The binder, an antibody Fv, covers a mostly helical surface of RNA-free ribonuclease P from Hyperthermus butylicus, where arginines and acidic residues mingle with a few hydrophobic side chains.

Target sequence: MAEARLQRLLRVYVLDTSALTDTRLRSLLGSGSLDEAVRRFAELIASVRIAYGVEVYMPPTVYEEARRFLLSNGVTVQSFEALAAWITIKPPTRHEIRIPASIVRDYVEEVRARLARGLRVAEEHVRRAFEAGGLYAAETASREARREKLGAIIRGLRERYREATRHGMLDSVEDLDAVLLALEVRGVLVSNDEGVRRFAEALGVISIDPPKFISVLQGLLRHSKTGGVAREEAHSTS

Starting binder: VH: EVQLLESGGGLVQPGGSLRLSCAASGFTFSDYAMSWVRQAPGKGLEWVSAISGSGGYTYYADSVKGRFTISRDNSKNTLYLQMNSLRAEDTAVYYCARHSEGVRDYYFDYWGQGTLVTVSS VL: NFMLTQPHSVSESPGKTVTISCTRSSGSIASNYVQWYQQRPGSSPTTVIYEDDQRPSGVPDRFSGSIDSSSNSASLTISGLKTEDEADYYCQSYDYSNLVVFGGGTKLTVL

In silico complex, binder last:
Amino acid sequence: MAEARLQRLLRVYVLDTSALTDTRLRSLLGSGSLDEAVRRFAELIASVRIAYGVEVYMPPTVYEEARRFLLSNGVTVQSFEALAAWITIKPPTRHEIRIPASIVRDYVEEVRARLARGLRVAEEHVRRAFEAGGLYAAETASREARREKLGAIIRGLRERYREATRHGMLDSVEDLDAVLLALEVRGVLVSNDEGVRRFAEALGVISIDPPKFISVLQGLLRHSKTGGVAREEAHSTS
Amino acid sequence: EVQLLESGGGLVQPGGSLRLSCAASGFTFSDYAMSWVRQAPGKGLEWVSAISGSGGYTYYADSVKGRFTISRDNSKNTLYLQMNSLRAEDTAVYYCARHSEGVRDYYFDYWGQGTLVTVSS
Amino acid sequence: NFMLTQPHSVSESPGKTVTISCTRSSGSIASNYVQWYQQRPGSSPTTVIYEDDQRPSGVPDRFSGSIDSSSNSASLTISGLKTEDEADYYCQSYDYSNLVVFGGGTKLTVL
């Protein structure tokens, strides 16, 4: 029982978009460019797949996000396709997955709290705009200066609103798909997104960050080079 | 009447472990998020950890992350705090606090009496 | 991360009005709601103000809360001061990285 669970934890992984966009990948894989890092990542995944049957999954929505990001940041189509060849692209079977109602209730309460915070940010910025309007009436500011001040207030509103309502929260269907897929395949979720990991762990899905994922795979290959199958106790992510 | 009663405090050496309990009564325990808040002797309040009503979401102050684990057993109306790798700076009275119902930025509407944890060699 | 700074102590005579400040070190005080707790010696804290200016049931209307964006602070005001108001007072707010932040506390003495 314990050995079978340890082997499962070492063999099935689900990546979200943050697992492929983490800026630390280049240094962790000893690479001078993102393209080289992607090729080394592909080699790492391929090697553990061949040696230990390690499976790496990704939902189609995450795949498309990651592809778009990597190609726009200098990764060649050839390097991306080399990586993708070792990743199983599978949509979660959403209508068969069950989530406890209490977890959904907790999530709804979080959403309501964040909406209330967003409203307060908006109210603060309305007050700033009103006060700034009074200063313009008392000054001979140019039309350009007035527009620039309003633009700064609006940019501040947008930034603060996003922080209040979205930071550290599961807020997209793409992130949900990664969590649902990890639940379905009983895999470890690989993500550096706090909100995604929190929701996954509430459902009993084990999660690790991308540096830990790389470390685990590299550790497996070191044991393969010694001619034996590695048998290790499960690592706590806490 | 809402009641929260902490227990399990005591004297422990640095590096040791201790498990705190908070028995809840007078309300539907599973409907409420709960927190642990501590107060070092002669010092102010410091938030330690929180847990959602279902137990599915947990939160930790940076000072305790990785060492403390919050949990709850809704069938026993009990909140827990497992404290490992204890340090002298963890010496405090530990309060169990209930989050207000339905509030988005929570306040703590009921507090227990506290239980003293002393970490000393 | 931000801190909430309160005066260490304040004092005032019965019947008078006292104001306790709570200044946020970074970010806006208006970004997150501010709560106020009262703690009498040897007792557990109790809530006297939540969501900046709201009173829980049973808290007298001589307790009031406010925020001031220009000084980046919250205030607890106690009018008609009574000897039973002698206590420590803590402000509390939220931080997106630390969730819950308390002020250092203010000892109110009623002379």
């Amino acid at each position: 029982m314990a050995e079978a669970r340890l082997q499962r934890l070492l063999r099935v992984y689900v990546l979200d978009t943050s697992a492929l966009t983490d800026t630390r990948l280049r240094s962790l894989l000893g690479s001078g460019s993102l393209d080289e890092a992607v090729r080394r990542f592909a080699e790492l995944i391929a090697s553990v797949r061949i040696a230990y049957g390690v499976e790496v999954y990704m939902p189609p929505t995450v795949y498309e996000e990651a592809r778009r990001f990597l190609l726009s940041n200098g990764v060649t189509v050839q390097s991306f396709e080399a990586l993708a060849a070792w990743i199983t692209i599978k949509p979660p079977t959403r209508h068969e997955i069950r989530i406890p109602a209490s977890i959904v209730r907790d999530y709804v309460e979080e959403v309501r709290a964040r909406l209330a915070r967003g409203l307060r940010v908006a109210e603060e910025h309305v007050r700033r705009a009103f006060e700034a309007g009074g200063l313009y009436a008392a000054e001979t500011a140019s039309r350009e200066a007035r527009r620039e001040k309003l633009g700064a207030i609006i940019r501040g509103l947008r930034e603060r609103y996003r922080e209040a309502t979205r930071h550290g929260m599961l807020d997209s269907v793409e992130d949900l798909d990664a969590v649902l897929l990890a639940l379905e395949v009983r895999g470890v979720l690989v993500s550096n997104d706090e909100g995604v990991r929190r929701f996954a762990e509430a459902l009993g899905v084990i999660s690790i960050d991308p540096p830990k994922f790389i470390s685990v795979l590299q550790g497996l290959l070191r044991h393969s080079k010694t001619g034996g199958v590695a048998r290790e106790e499960a690592h706590s992510t806490s | 009447e809402v009641q929260l009663l902490e227990s399990g405090g005591g004297l422990v050496q640095p590096g040791g472990s201790l498990r705190l309990s908070c028995a809840a009564s007078g309300f539907t325990f599973s409907d409420y998020a709960m927190s642990w808040v501590r107060q070092a002797p002669g010092k102010g309040l410091e938030w330690v950890s929180a847990i959602s009503g279902s137990g599915g979401y947990t939160y930790y102050a940076d000072s305790v992350k990785g060492r403390f684990t919050i949990s709850r057993d809704n069938s026993k109306n009990t909140l827990y705090l497992q404290m490992n790798s204890l340090r002298a700076e963890d010496t405090a009275v530990y309060y169990c606090a209930r989050h207000s119902e339905g509030v988005r930025d929570y306040y703590f509407d009921y507090w227990g009496q506290g239980t003293l944890v002393t970490v000393s060699s | 991360n931000f801190m909430l700074t309160q005066p260490h102590s304040v004092s005032e005579s019965p019947g008078k009005t006292v104001t306790i400040s709570c200044t946020r070190s970074s970010g806006s005080i208006a970004s997150n709601y501010v709560q106020w707790y009262q703690q009498r010696p040897g007792s557990s804290p109790t809530t006297v103000i939540y969501e900046d200016d709201q009173r829980p049931s049973g808290v007298p209307d001589r307790f009031s809360g406010s925020i001031d964006s220009s000084s980046n602070s919250a205030s607890l005001t106690i009018s008609g001061l009574k000897t039973e108001d002698e206590a420590d007072y803590y402000c509390q707010s939220y931080d997106y990285s630390n969730l819950v932040v308390f002020g250092g506390g203010t000892k109110l003495t009623v002379l």

Every structure and outcome here is a prediction, with no affinity measurement to back it. Binder residues carry H: for the heavy chain or L: for the light chain, and target residues have no prefix. Numbering runs sequentially along each chain. Each design is compared with the baseline, the best design so far. Initially this is the starting binder, which has no reliable placement on the target.

## Design 1

With no dependable contacts known for L:Gly27 or L:Ser28, what do L:G27K and L:S28D do in CDR-L1?

The prediction stays equally poor, and the baseline stands. The added charges leave the binder's position uncertain.

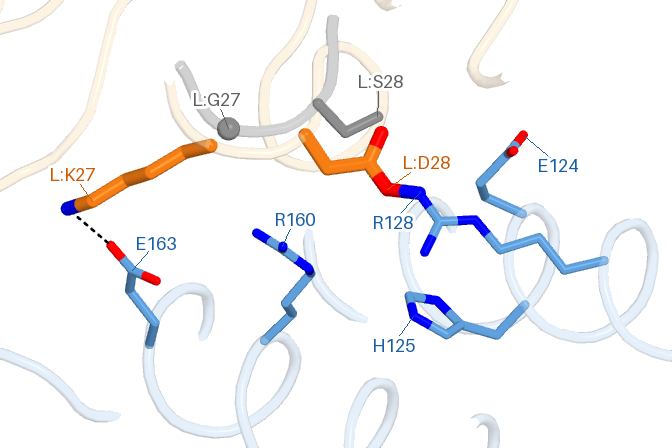
L:S28D and L:G27K are shown with Glu124, Arg128, Arg160 and Glu163, with old side chains gray, new ones orange and target residues blue. These views use one predicted model apiece and draw its polar contacts as dashes; the discussion ignores those that don't recur across predictions.

## Design 2

H:Ser52 and H:Tyr57 in CDR-H2 also lack assignable partners. What follows from H:S52K and H:Y57W?

The modelled interface improves greatly, and both mutations enter the baseline. H:Lys52 lies against Asp106 and forms a salt bridge with Glu110. H:Trp57 nestles among Ile103, Asp106, Tyr107, Arg198, Phe199 and Ala202. A cation beside acids and a ring on a largely hydrophobic patch probably anchor the binder, though their contributions cannot be separated.

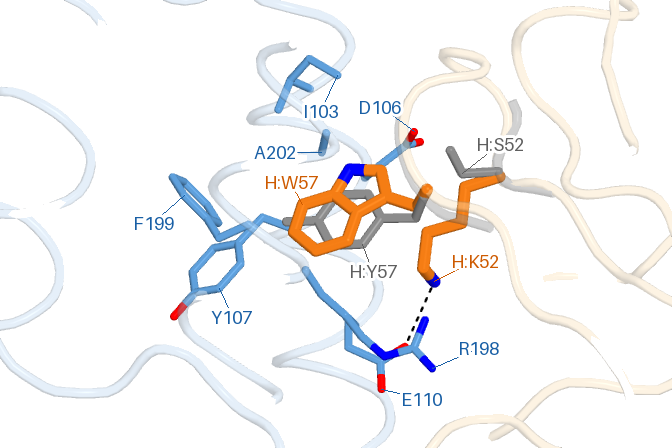
H:Y57W and H:S52K are shown with Ile103, Asp106, Tyr107, Glu110 and Phe199.

## Design 3

H:Thr58 makes a backbone hydrogen bond to Arg198, L:Gly27 has no stable partner, and L:Ser31 grazes the surface around Arg120 and Arg160. How do H:T58K, L:G27K and L:S31D fare?

They are predicted to be tolerated, without benefit, and are dropped. The backbone bond persists, L:Lys27 pairs with Glu163, and L:Asp31 pairs with Arg160. Repulsion between L:Asp31 and Glu124, along with lost light-chain contacts to that glutamate, may cancel the gains.

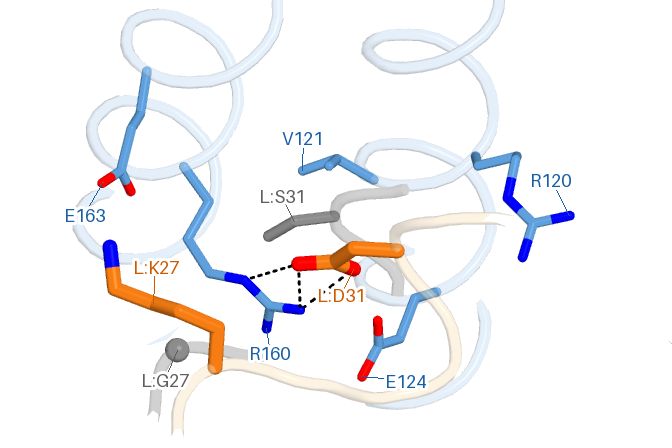
L:S31D and L:G27K appear with Arg120, Glu124, Arg160 and Glu163.

## Design 4

L:Tyr96 in CDR-L3 rests against Glu163 and His167, with a backbone hydrogen bond to Arg114. What does L:Y96W do?

The predicted effect is negative, so tyrosine stays. Tryptophan keeps the backbone bond, hydrogen-bonds to His167 and reaches Gly168 and Glu194, but leaves Glu163. L:Ala30 also loses Arg120 and Glu124, suggesting that the larger ring shifts how the light chain sits.

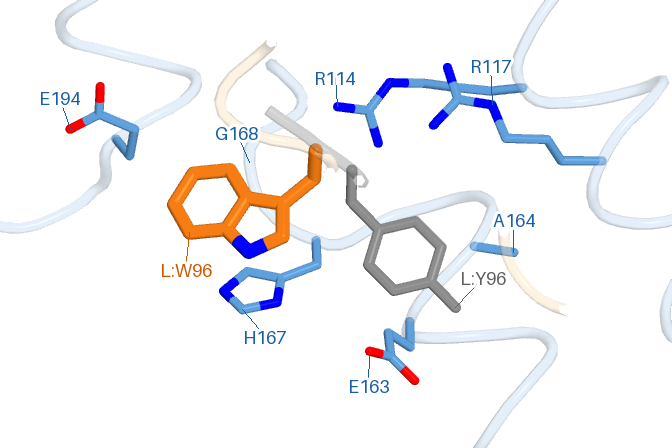
L:Y96W is drawn with Arg114, Glu163, His167 and Glu194.

## Design 5

H:Trp57 covers the patch around Ile103 and Phe199, while the H:Thr58 backbone bonds to Arg198. What happens with H:W57F and H:T58K?

The pair is predicted to be advantageous and joins the baseline. Both positions keep the same partners, so the contacts do not explain the gain. The smaller ring may fit more comfortably, but this design does not isolate it.

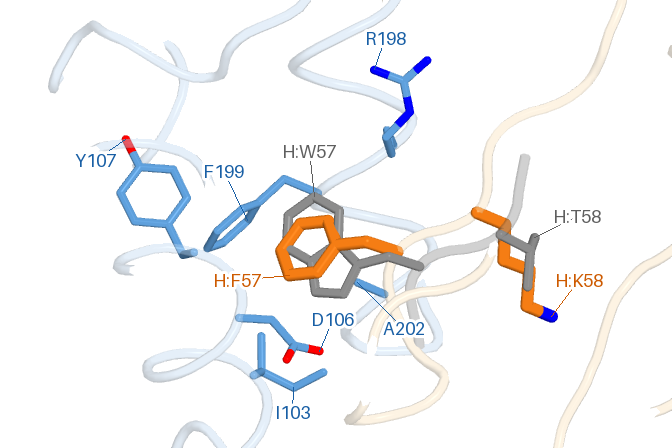
H:W57F and H:T58K appear with Ile103, Tyr107, Arg198 and Phe199.

## Design 6

L:Ser31 skims Arg120, Glu124 and Arg160, and L:Asn98 in CDR-L3 hydrogen-bonds to Glu110 and Arg117. How does the interface respond to L:S31D and L:N98D?

The predicted effect is neutral, and neither is kept. L:Asp31 forms a salt bridge with Arg160, as L:Asp98 does with Arg114 and Arg117. However, L:Asp98 also sits near Glu110, which loses its packing against H:Lys52. On this mixed surface, attraction and repulsion may balance.

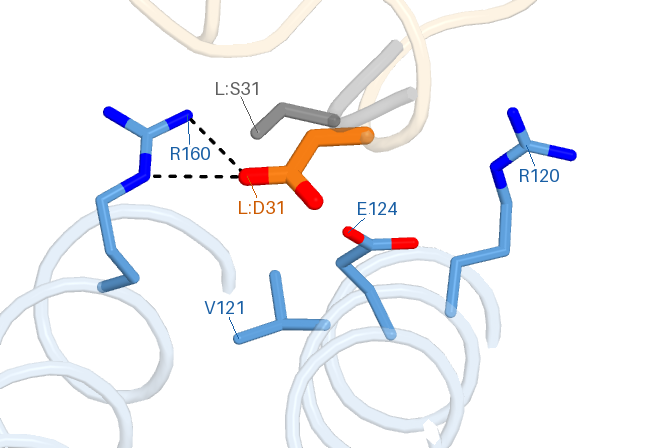
L:S31D is shown with Arg120, Val121, Glu124 and Arg160.

## Design 7

L:Gly27 and L:Ser31 brush Arg160, L:Ser28 hydrogen-bonds to Glu124, and L:Asn98 to Glu110 and Arg117. What comes of combining L:G27K, L:S28D, L:S31D and L:N98D?

The modelled interface is about as good as before, leaving the baseline in place. Both CDR-L1 aspartates pair with Arg160, while L:Lys27 only grazes Glu163. L:Asp98 pairs with Arg198 but lies near Glu110. That repulsion and the forfeited hydrogen bonds may offset the salt bridges.

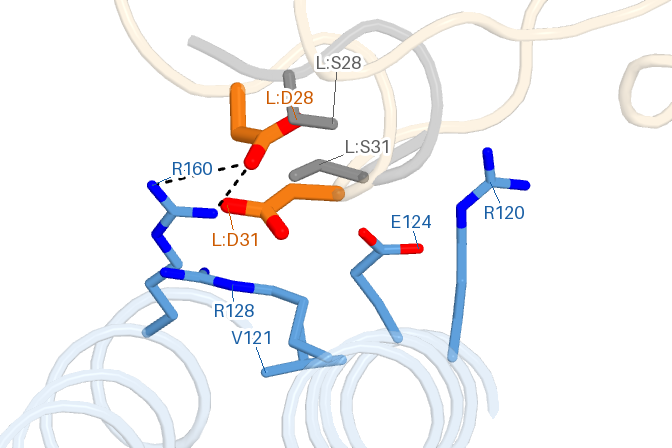
L:S31D and L:S28D appear with Glu124, Arg128 and Arg160.

## Design 8

L:Gly27 has only marginal contact with Arg160. What does L:G27K do alone?

It makes little predicted difference and is set aside. The lysine forms a salt bridge with Glu163 but also lies against positively charged Arg160, which plausibly erases the benefit.

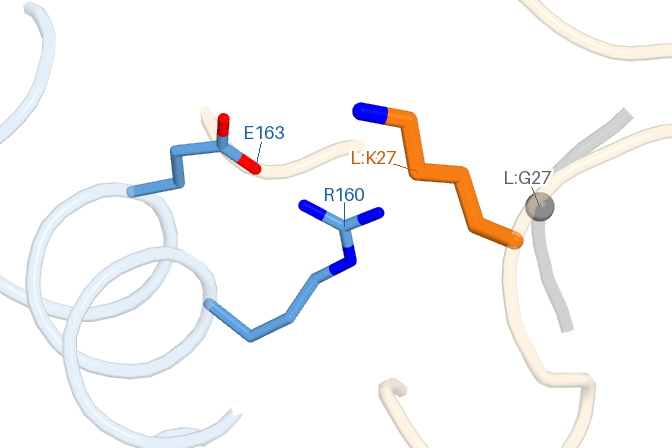
L:G27K is drawn with Arg160 and Glu163.

## Design 9

L:Ser31 lightly touches Arg120, Glu124 and Arg160, while L:Asp53 in CDR-L2 has no lasting contact. What is the effect of L:S31D with L:D53N?

The prediction holds level, and the baseline is unchanged. L:Asp31 meets Val121 and pairs with Arg160, while L:Asn53 remains unengaged. This salt bridge apparently adds little, perhaps because charged groups must give up water to pair.

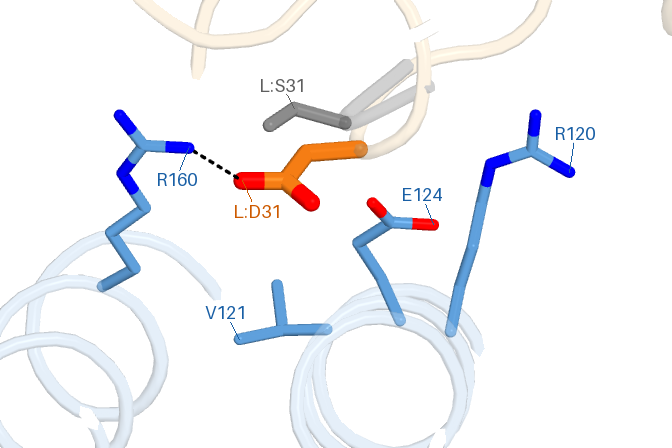
L:S31D appears with Arg120, Val121, Glu124 and Arg160.

## Design 10

The H:Lys58 backbone bonds to Arg198, and H:Val103 in CDR-H3 just reaches Arg112. How do H:K58A and H:V103F compare?

Together they are predicted to be tolerated, but bring no gain and are not retained. H:Phe103 rests on Arg112. H:Ala58 preserves the bond to Arg198, as expected for an interaction made by the main chain.

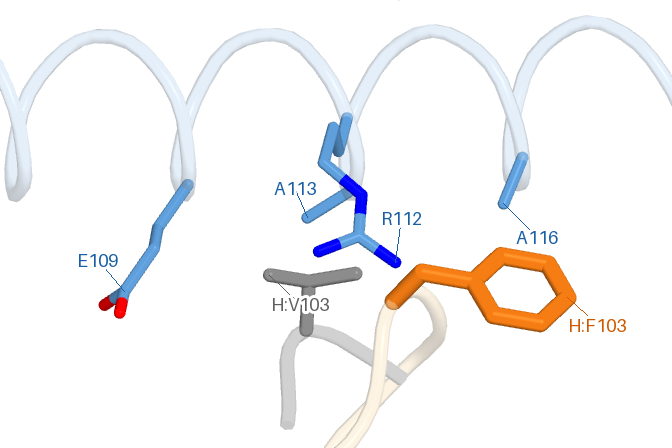
H:V103F is shown with Glu109, Arg112, Ala113 and Ala116.

## Design 11

L:Gly27 and L:Ser31 graze Arg160, L:Ser28 bonds to Glu124, and L:Val100 in CDR-L3 has no consistent target partner. What results from L:G27K, L:S28D, L:S31D and L:V100W?

The modelled interface improves slightly, and all four enter the baseline. Salt bridges link L:Lys27 to Glu163, L:Asp28 to Arg128, and L:Asp31 to Arg128 and Arg160. Meanwhile H:Asp105 loses Arg117 and approaches Glu110. L:Trp100 makes no steady contact, yet the same CDR-L1 mutations give no gain alongside L:N98D in design 7, so it may help indirectly.

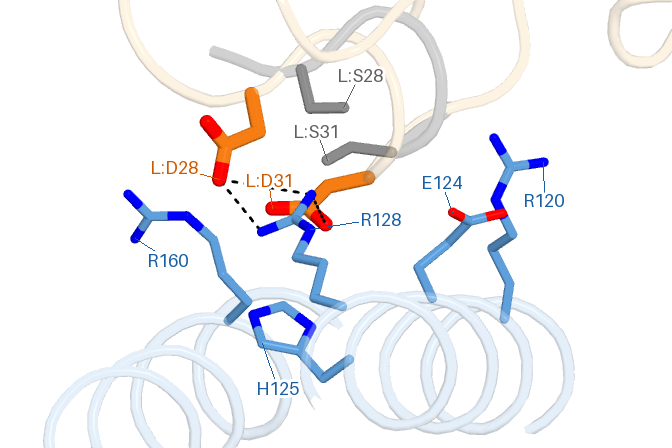
L:S31D and L:S28D are drawn with Glu124, His125, Arg128 and Arg160.

## Design 12

H:Lys58 now only brushes Arg198. What does reversing its charge with H:K58E do?

The predicted effect is slightly negative, so lysine remains. H:Glu58 makes a backbone bond to Arg198, H:Lys65 pairs with Glu194 and H:Asp105 regains Arg117, while L:Ala30 loses Glu124. These contacts do not clearly explain the decline.

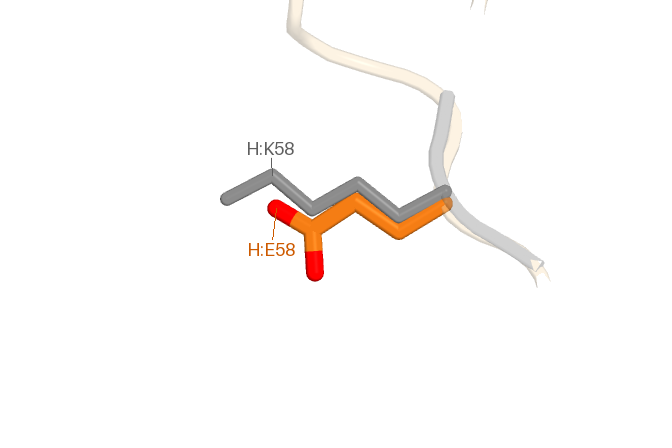
H:K58E is shown, with no target residue near enough to draw.

## Design 13

Neither L:Asp53 nor L:Asn98 steadily touches the target in this baseline. What happens with L:D53N and L:N98D?

The prediction hardly moves, and neither is adopted. The replacements also lack lasting contacts, which probably explains the indifference.

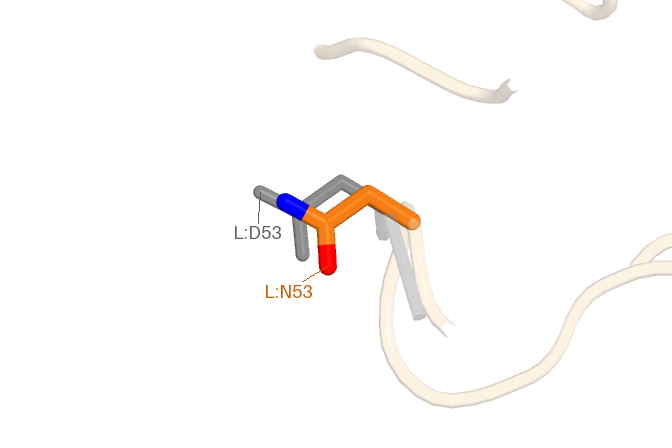
L:D53N is shown, with no target residue within drawing range.

## Design 14

L:Asp53, L:Asn98 and L:Trp100 all lack stable target contacts. How do L:D53N, L:N98D and L:W100V fare together?

The modelled interface deteriorates slightly, and the baseline holds. L:Asn53 and L:Val100 remain unengaged, while L:Asp98 now lies near Glu110. Only L:W100V distinguishes this from design 13, so tryptophan seems mildly useful, possibly by shaping CDR-L3 or the pairing of the chains.

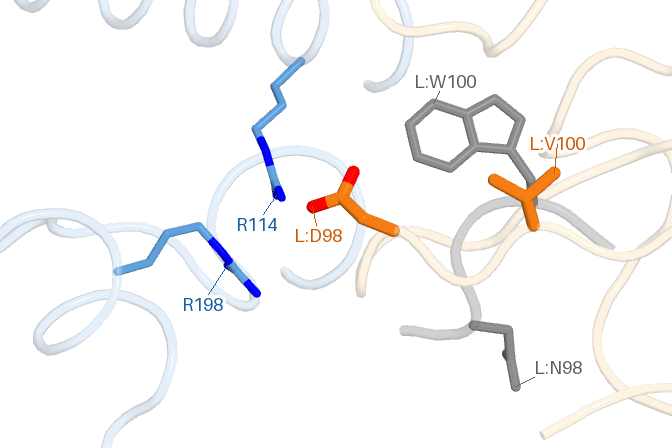
L:N98D and L:W100V appear with Arg114 and Arg198, the old binder overlaid on the new pose.

## What the target favors

Design 11 is the best overall, with a confidently modelled interface predicted to be far better than the start. It carries H:S52K, H:Y57F, H:T58K, L:G27K, L:S28D, L:S31D and L:V100W.

Final binder: VH: EVQLLESGGGLVQPGGSLRLSCAASGFTFSDYAMSWVRQAPGKGLEWVSAIKGSGGFKYYADSVKGRFTISRDNSKNTLYLQMNSLRAEDTAVYYCARHSEGVRDYYFDYWGQGTLVTVSS VL: NFMLTQPHSVSESPGKTVTISCTRSSKDIADNYVQWYQQRPGSSPTTVIYEDDQRPSGVPDRFSGSIDSSSNSASLTISGLKTEDEADYYCQSYDYSNLWVFGGGTKLTVL

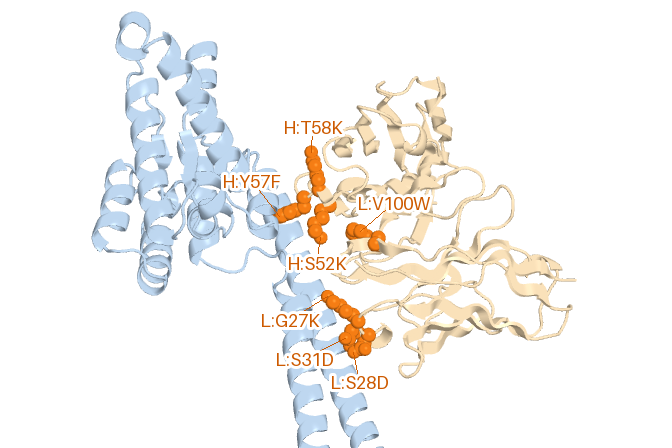
The whole final complex shows the target in pale blue and the binder in pale orange, with side chains that differ from the start as orange spheres.

The predictions chiefly favor a CDR-H2 anchor: a positive side chain at H:52 beside Asp106 and Glu110, and an aromatic ring at H:57 against Ile103, Phe199 and Ala202. Phenylalanine, tested together with H:Lys58, does best. Nearby, H:Ser54 hydrogen-bonds to Asp106 and H:Tyr59 rests on Arg198.

On the light chain, they favor keeping L:Tyr96 against Arg114, Arg117 and Ala164, while L:Ala30, L:Tyr33 and L:Asp52 engage Arg120. Aspartates at L:28 and L:31 complement Arg128 and Arg160, and lysine at L:27 meets Glu163, but this set shows a slight gain only in company with L:Trp100.

The predictions argue against tryptophan at L:96 and, mildly, glutamate at H:58. Aspartate at L:98 brings no evident benefit and often lands near Glu110. Because acids and bases lie side by side on this surface, an extra salt bridge alone seldom improves predicted binding.